Side-chain choices in a minibinder for a helix-turn-helix protein

A tryptophan flanked by leucines sits in the middle of the site considered here, on a helix-turn-helix domain protein from Posidoniimonas corsicana. An 89-residue minibinder meets this surface mainly through its first helix. All structures and binding effects below come from computation, not measurement.

Target sequence: MQQTTRVLDSCRLPVIHIDTLAEHLRVERRWIINHWLKYDGPAGPCPHWRDGQNTFFHVGDLDEWTHRRCLPENR

Starting binder: SLSEKEFLRILRRIYGRMIRFYPDVREEAIEFSVEELAASESEEEVREMLEDMEIDLSDEELLRRVVSALRAGDKEGAKEILLNYFRAQ

Predicted starting complex, target first:
């Protein structure tokens, strides 16, 4: 297994588990699933991947997607 | 790769966007932000946290009002100021 971060040589981009993201956003995991993963508007669903029951995001993808989600043409 | 500081900055940016687009979580989310702002060590940290959430501080008035409320221990006042900002967006 290989991880790289700016501080540690372990991950190229920070990866965040959906439960950790939910803690930071102060919402339930289901809220993220329903509003971001199942988003059916012009921006499309939030990029993610799954490993069994675990859901992960690249933080850069979250940043870009939430930015795109904010644009008038993607609301 | 991201430093820890840049990582947290991105999360705050995402958090601010969530508050803008999901009114149903806005009040609770701002209440939490006020707790974090009240725990900050300086006015500069308050400015950075608000700017990370993409709050417009260009005329300084909003920052002044928030800092004044926080220094007075008036978390409800700070929350109201920020709620009004987001509602006016």
């Amino acid at each position: 297994m290989q991880q790289t971060t700016r501080v540690l040589d372990s991950c190229r981009l920070p990866v965040i588990h959906i439960d950790t993201l939910a803690e930071h956003l102060r919402v339930e995991r289901r809220w993220i699933i329903n509003h971001w993963l199942k988003y059916d508007g012009p921006a499309g669903p939030c990029p993610h991947w799954r490993d069994g029951q675990n859901t992960f995001f690249h933080v850069g993808d979250l940043d870009e997607w939430t930015h795109r989600r904010c644009l008038p043409e993607n609301r | 790769s991201l430093s820890e500081k840049e990582f947290l900055r991105i999360l705050r940016r995402i958090y601010g966007r969530m508050i803008r687009f999901y009114p149903d979580v806005r009040e609770e989310a701002i209440e939490f932000s006020v707790e974090e702002l009240a725990a900050s060590e300086s006015e500069e940290e308050v400015r950075e946290m608000l700017e990370d959430m993409e709050i417009d501080l260009s005329d300084e008035e909003l920052l002044r009002r928030v800092v004044s409320a926080l220094r007075a221990g008036d978390k409800e006042g700070a929350k109201e100021i920020l709620l009004n900002y987001f509602r006016a967006q």

Each step makes one mutation in the parent, the best binder so far.

Q: Binder Leu11, in the first helix, rests against target His24. What happens to affinity when L11I is introduced?

A: Predicted affinity rises, and L11I joins the parent. Ile11 still meets His24, so the contacts do not explain the gain, though its shape may fit better.

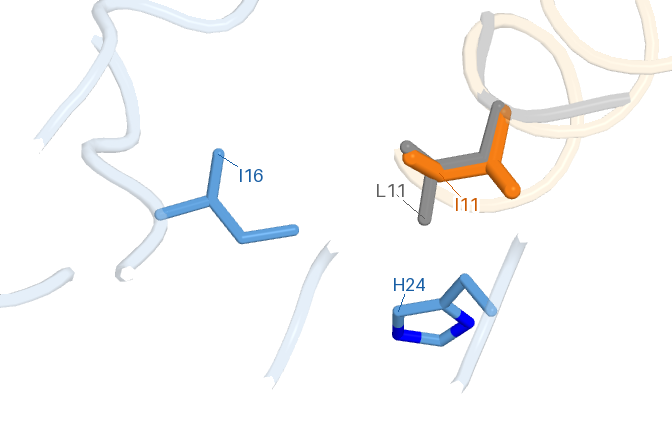
L11I beside target Ile16 and His24, with the old side chain gray, the new one orange and target residues blue. Each close-up shows one of several predicted models, with close polar atoms joined by dashes; the text follows the consensus of the predictions, so the two can differ.

Q: Binder Asp24, in the second helix, grazes target Trp31. Rank D24V against the parent: which binds more strongly?

A: The parent is predicted to bind far more strongly, so Asp24 stays. Val24 makes no lasting target contact, the binder shifts, and its Phe7 leaves target Pro14. The aspartate may help hold the binder's local shape.

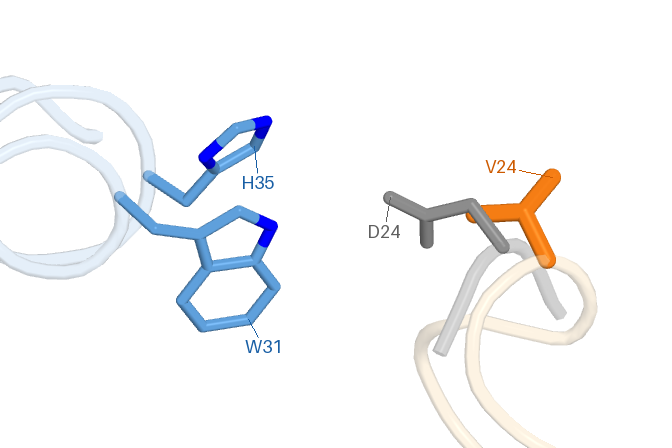
D24V with target Trp31 and His35.

Q: Binder Phe21, late in the first helix, lies against target Arg69, Cys70 and Arg75. Does F21A strengthen the binder's hold?

A: Yes, modelled binding strengthens, and F21A is carried forward. Ala21 only brushes Arg69 and Cys70, but binder Tyr22 gains hydrogen bonds to target Arg69 and the backbone of target His35. Removing the ring probably leaves room for these groups to pair up.

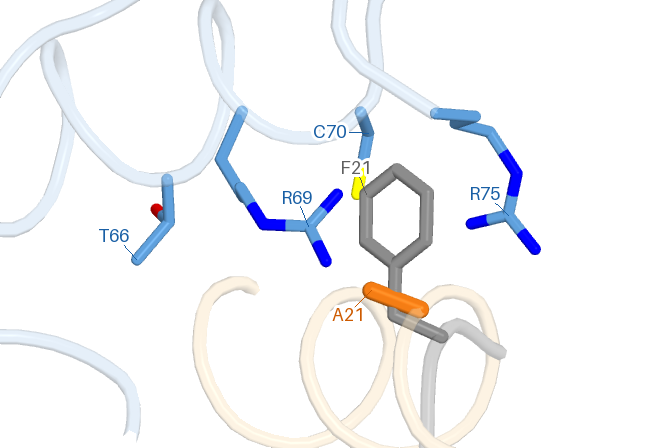
F21A with target Thr66, Arg69, Cys70 and Arg75.

Q: Binder Ala21 now sits just within reach of target Arg69 and Cys70. How is binding affected by A21T?

A: Hardly at all in the prediction, and the parent keeps alanine. Thr21 settles against Arg69 to no clear benefit. Both residues are much smaller than phenylalanine, which fits the idea that this position needs to leave space.

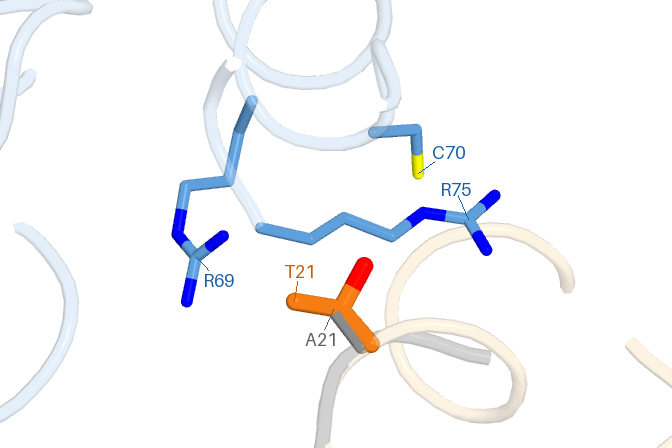
A21T with target Arg69, Cys70 and Arg75.

Q: Binder Arg17, in the first helix, forms a salt bridge with target Asp63 and a hydrogen bond to its backbone. It also hydrogen-bonds to target Thr66 and lies along Thr66, His67 and Cys70. What happens to affinity with R17T?

A: Computed affinity falls sharply, so Arg17 stays. Thr17 still touches Thr66 and Cys70 but makes none of those polar bonds. Binder Tyr22 also trades its hydrogen bond to target His35 for one to Trp36. Threonine seems to lack both the reach and the charge needed to engage Asp63.

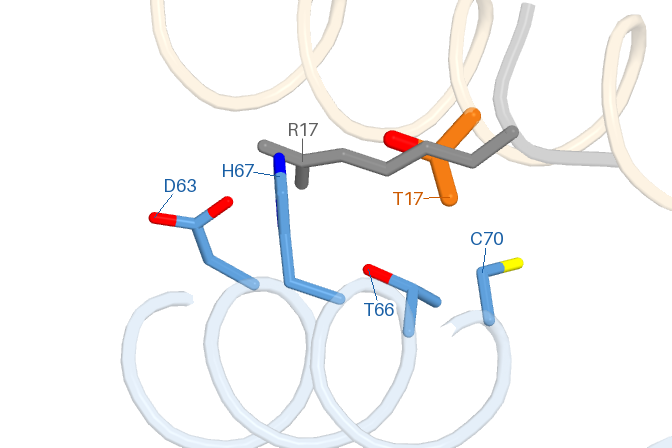
R17T with target Asp63, Thr66, His67 and Cys70.

Q: Binder Met18, in the first helix, nestles among target Leu25, Trp31 and Trp36. Which binds more strongly, M18Y or the parent?

A: The parent, by a wide predicted margin. Tyr18 keeps Leu25 and Trp31 and reaches target Val27, but loses Trp36. Binder Phe7, Ile14 and Val25 part from target His24, Trp36 and Trp31, respectively, although binder Tyr22 gains a hydrogen bond to Trp36. A rigid ring probably cannot follow this hydrophobic surface as flexible methionine does.

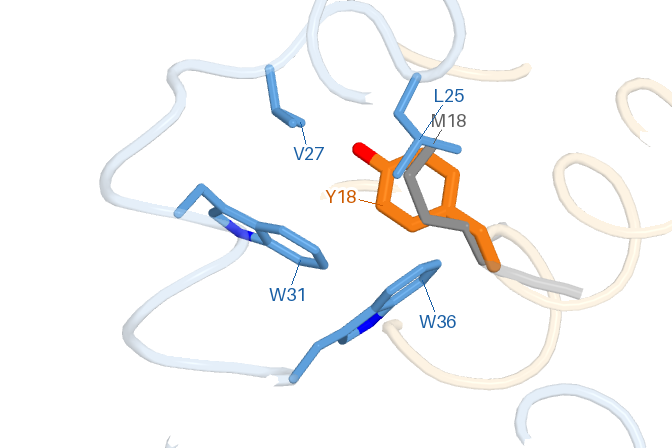
M18Y with target Leu25, Val27, Trp31 and Trp36.

Q: Binder Tyr15, in the first helix, leans on target Leu25. Does Y15H tighten the binder's grip?

A: No, predicted binding weakens, and Tyr15 is kept. His15 still touches Leu25, but its smaller, more polar ring is probably a poorer partner for a leucine.

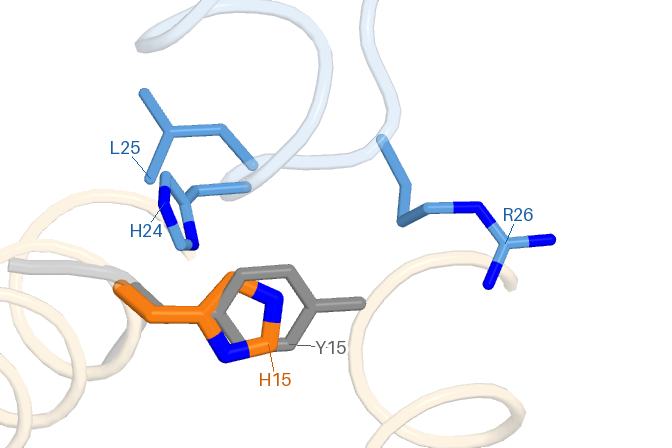
Y15H with target His24, Leu25 and Arg26.

Q: Binder Arg20, in the first helix, has no consistent partner on the target. How does R20D affect binding?

A: Computed binding barely moves, and the parent is unchanged. Asp20 forms a salt bridge with Arg75, the target's last residue. A charge pair at a chain end is likely to be mobile and surrounded by water, which may be why it adds so little.

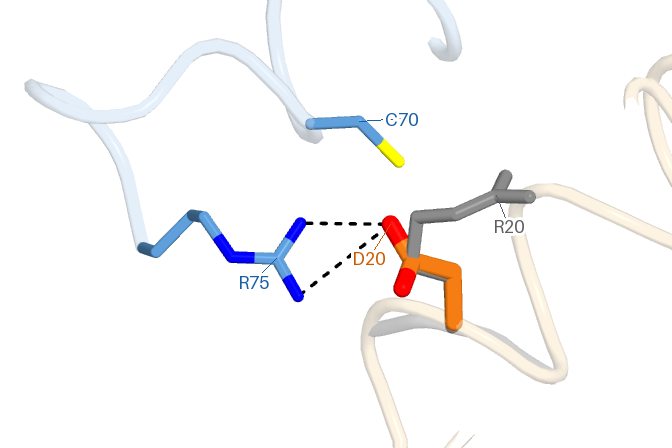
R20D with target Cys70 and Arg75.

Q: Binder Met18 contacts target Leu25, Trp31 and Trp36. What happens to affinity when M18W is introduced?

A: Predicted affinity drops steeply, and methionine remains. Trp18 keeps these partners and adds target Val27. Yet binder Phe7 loses target His24, and binder Ile14 loses target Trp36, just as with M18Y. Binder Tyr22 swaps its hydrogen bond to target His35 for one to Trp36. The bulky ring seems to make its own contacts at the expense of the rest of the helix.

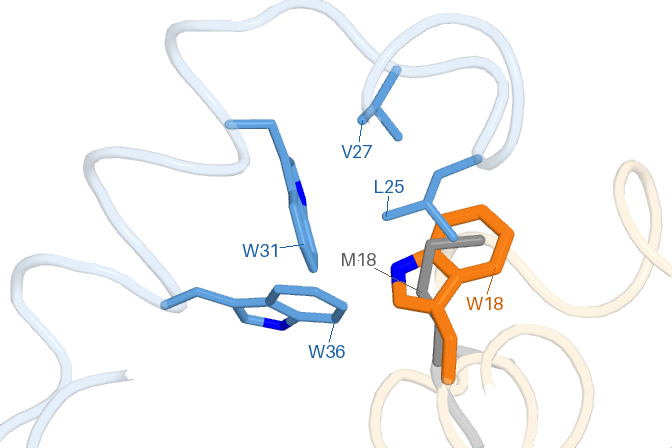
M18W with target Leu25, Val27, Trp31 and Trp36.

Q: Binder Ile11 sits against target His24. Rank I11T against the parent: which holds the target better?

A: The parent is predicted to be stronger and is retained. Thr11 makes no stable contact with the target. Threonine branches close to the backbone as isoleucine does, so branching alone seems insufficient. The position probably also needs enough nonpolar length to reach His24.

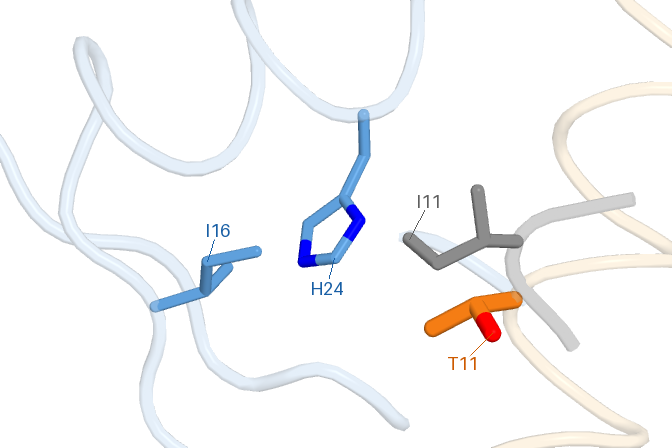
I11T with target Ile16 and His24.

Q: The ring of binder Tyr15 rests on target Leu25. Does Y15W strengthen binding?

A: No, modelled binding gets weaker, so tyrosine stays. Trp15 keeps Leu25 and adds a hydrogen bond to the backbone of target His24. Meanwhile binder Ile14 gains target Leu25 but loses Asp63, and binder Tyr22 loses its hydrogen bond to target His35. With histidine also worse, tyrosine may be the size that covers Leu25 without disturbing its neighbors.

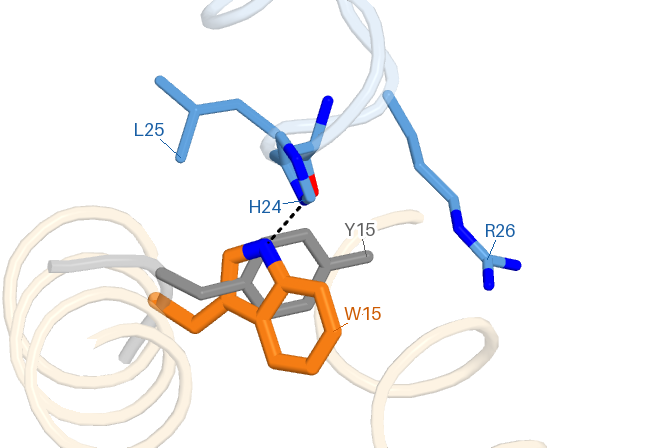
Y15W with target His24, Leu25 and Arg26.

Q: Binder Leu8, in the first helix, makes no sustained contact with the target. How is binding affected by L8M?

A: Predicted binding is essentially unaffected, and Leu8 remains. Met8 reaches target His24, but this contact at the rim of the site may bury too little surface to matter.

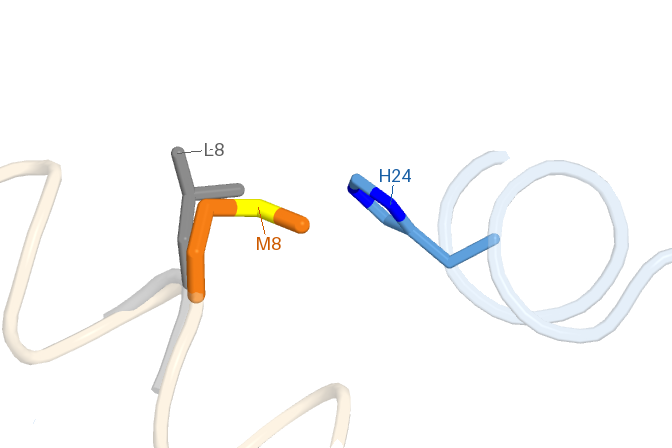
L8M with target His24.

Q: Binder Leu2, in the loop before the first helix, touches Pro14 in a target loop. What does L2I do to affinity?

A: Computed affinity holds steady, and the mutation is not kept. Ile2 touches the same proline. This peripheral spot appears to accept either nonpolar shape.

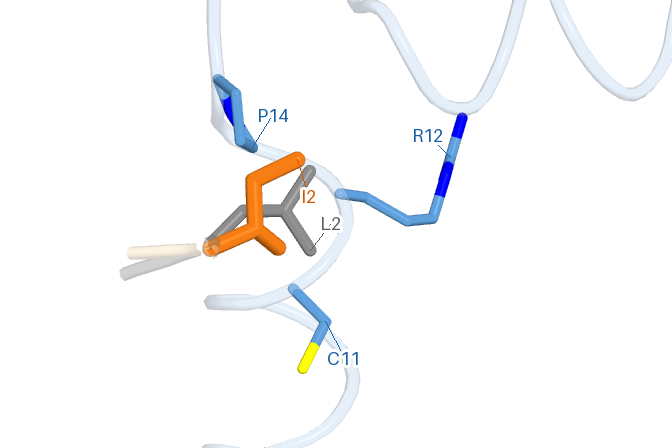
L2I with target Cys11, Arg12 and Pro14.

Q: Binder Met18 fills the space beside target Leu25, Trp31 and Trp36. Between M18D and the parent, which binds more strongly?

A: The parent is far stronger in the prediction and stays in place. Asp18 touches and hydrogen-bonds to Trp36 and forms a salt bridge with target Arg69, but gives up Leu25 and Trp31. Binder Tyr22 loses its contact with Trp36 and its hydrogen bond to target His35. The new polar bonds probably cannot repay the lost packing and the cost of placing a charge among hydrophobic side chains.

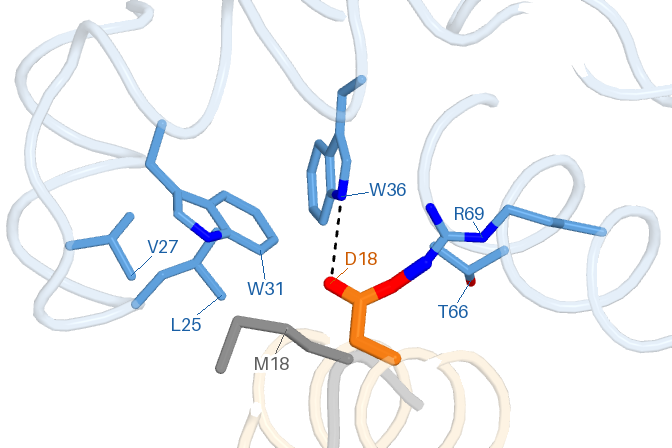
M18D with target Leu25, Trp31, Trp36 and Arg69.

Q: Binder Ile10, in the first helix, lies across target Val59 and Asp63. Does I10M give a firmer hold?

A: No, predicted binding stays roughly where it was, and Ile10 is retained. Met10 meets the same residues, suggesting that either medium-sized nonpolar side chain can cover this patch.

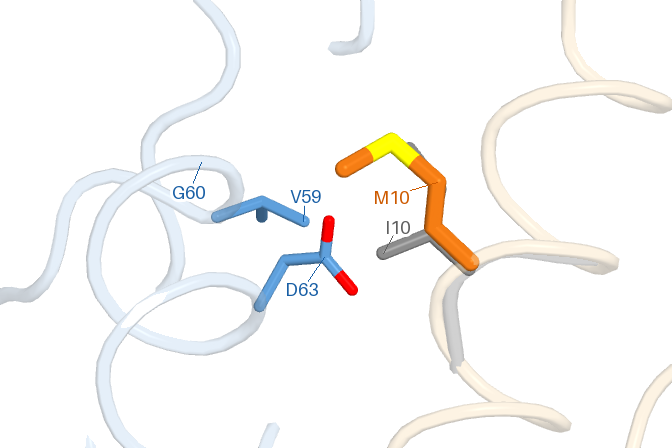
I10M with target Val59, Gly60 and Asp63.

Q: Binder Ile14, midway along the first helix, fits against target Trp36, Leu62, Asp63 and Thr66. How is binding affected by I14Y?

A: Very negatively, by prediction, so Ile14 stays. The mutant cannot be placed on the target reliably, which leaves no new contacts to interpret. A plausible reason is that tyrosine is too large for the space isoleucine occupies.

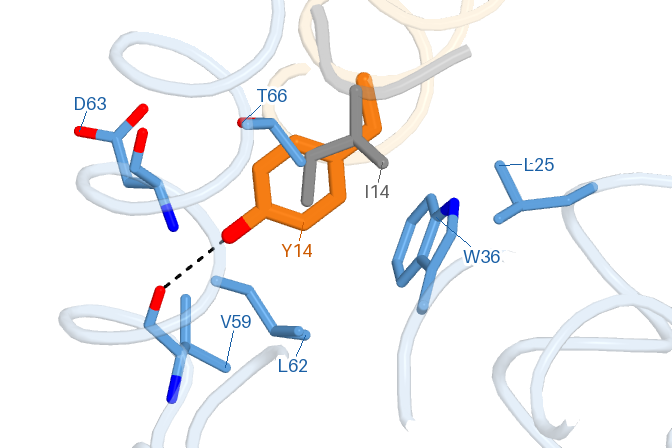
I14Y with target Trp36, Leu62, Asp63 and Thr66.

The best design of the series is L11I+F21A. It is predicted to bind far better than the starting binder, and its interface is modelled with confidence.

Final binder: SLSEKEFLRIIRRIYGRMIRAYPDVREEAIEFSVEELAASESEEEVREMLEDMEIDLSDEELLRRVVSALRAGDKEGAKEILLNYFRAQ

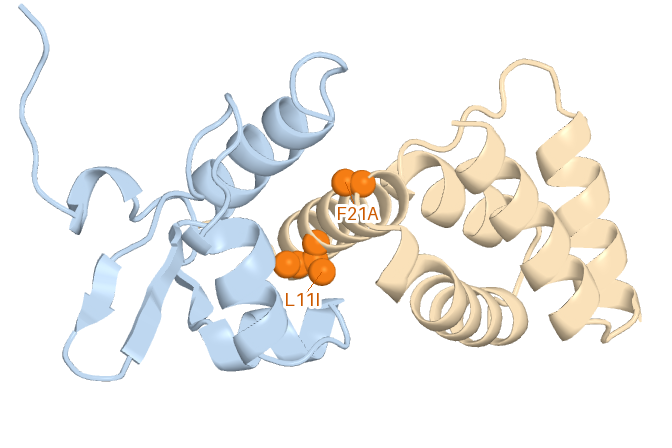
The final complex, with the target pale blue, the binder pale orange and the side chains changed by L11I+F21A as orange spheres.

For this target, the predictions favor a helix that lays medium-sized nonpolar side chains around target Trp36. Binder Ile14 and Met18 form that core, with isoleucine against target Leu62 and flexible methionine against target Leu25 and Trp31. Beside them, position 17 does best with the long, positive arginine that engages target Asp63 and Thr66. Among the residues tried, isoleucine is preferred at binder position 11, facing target His24, and tyrosine at 15, facing target Leu25. A small residue at 21 is favored, apparently because it lets binder Tyr22 hydrogen-bond to the target. Binder Asp24 is worth keeping despite its light contact.

The predictions argue against large rings at binder positions 14, 18 and 21, a negative charge at 18, threonine at 11 or 17, and valine at 24. Positions 2, 8, 10 and 20 tolerate the mutations tried without gaining from them. An added contact or salt bridge does not by itself raise predicted affinity, and the fit of the central side chains appears to count for more.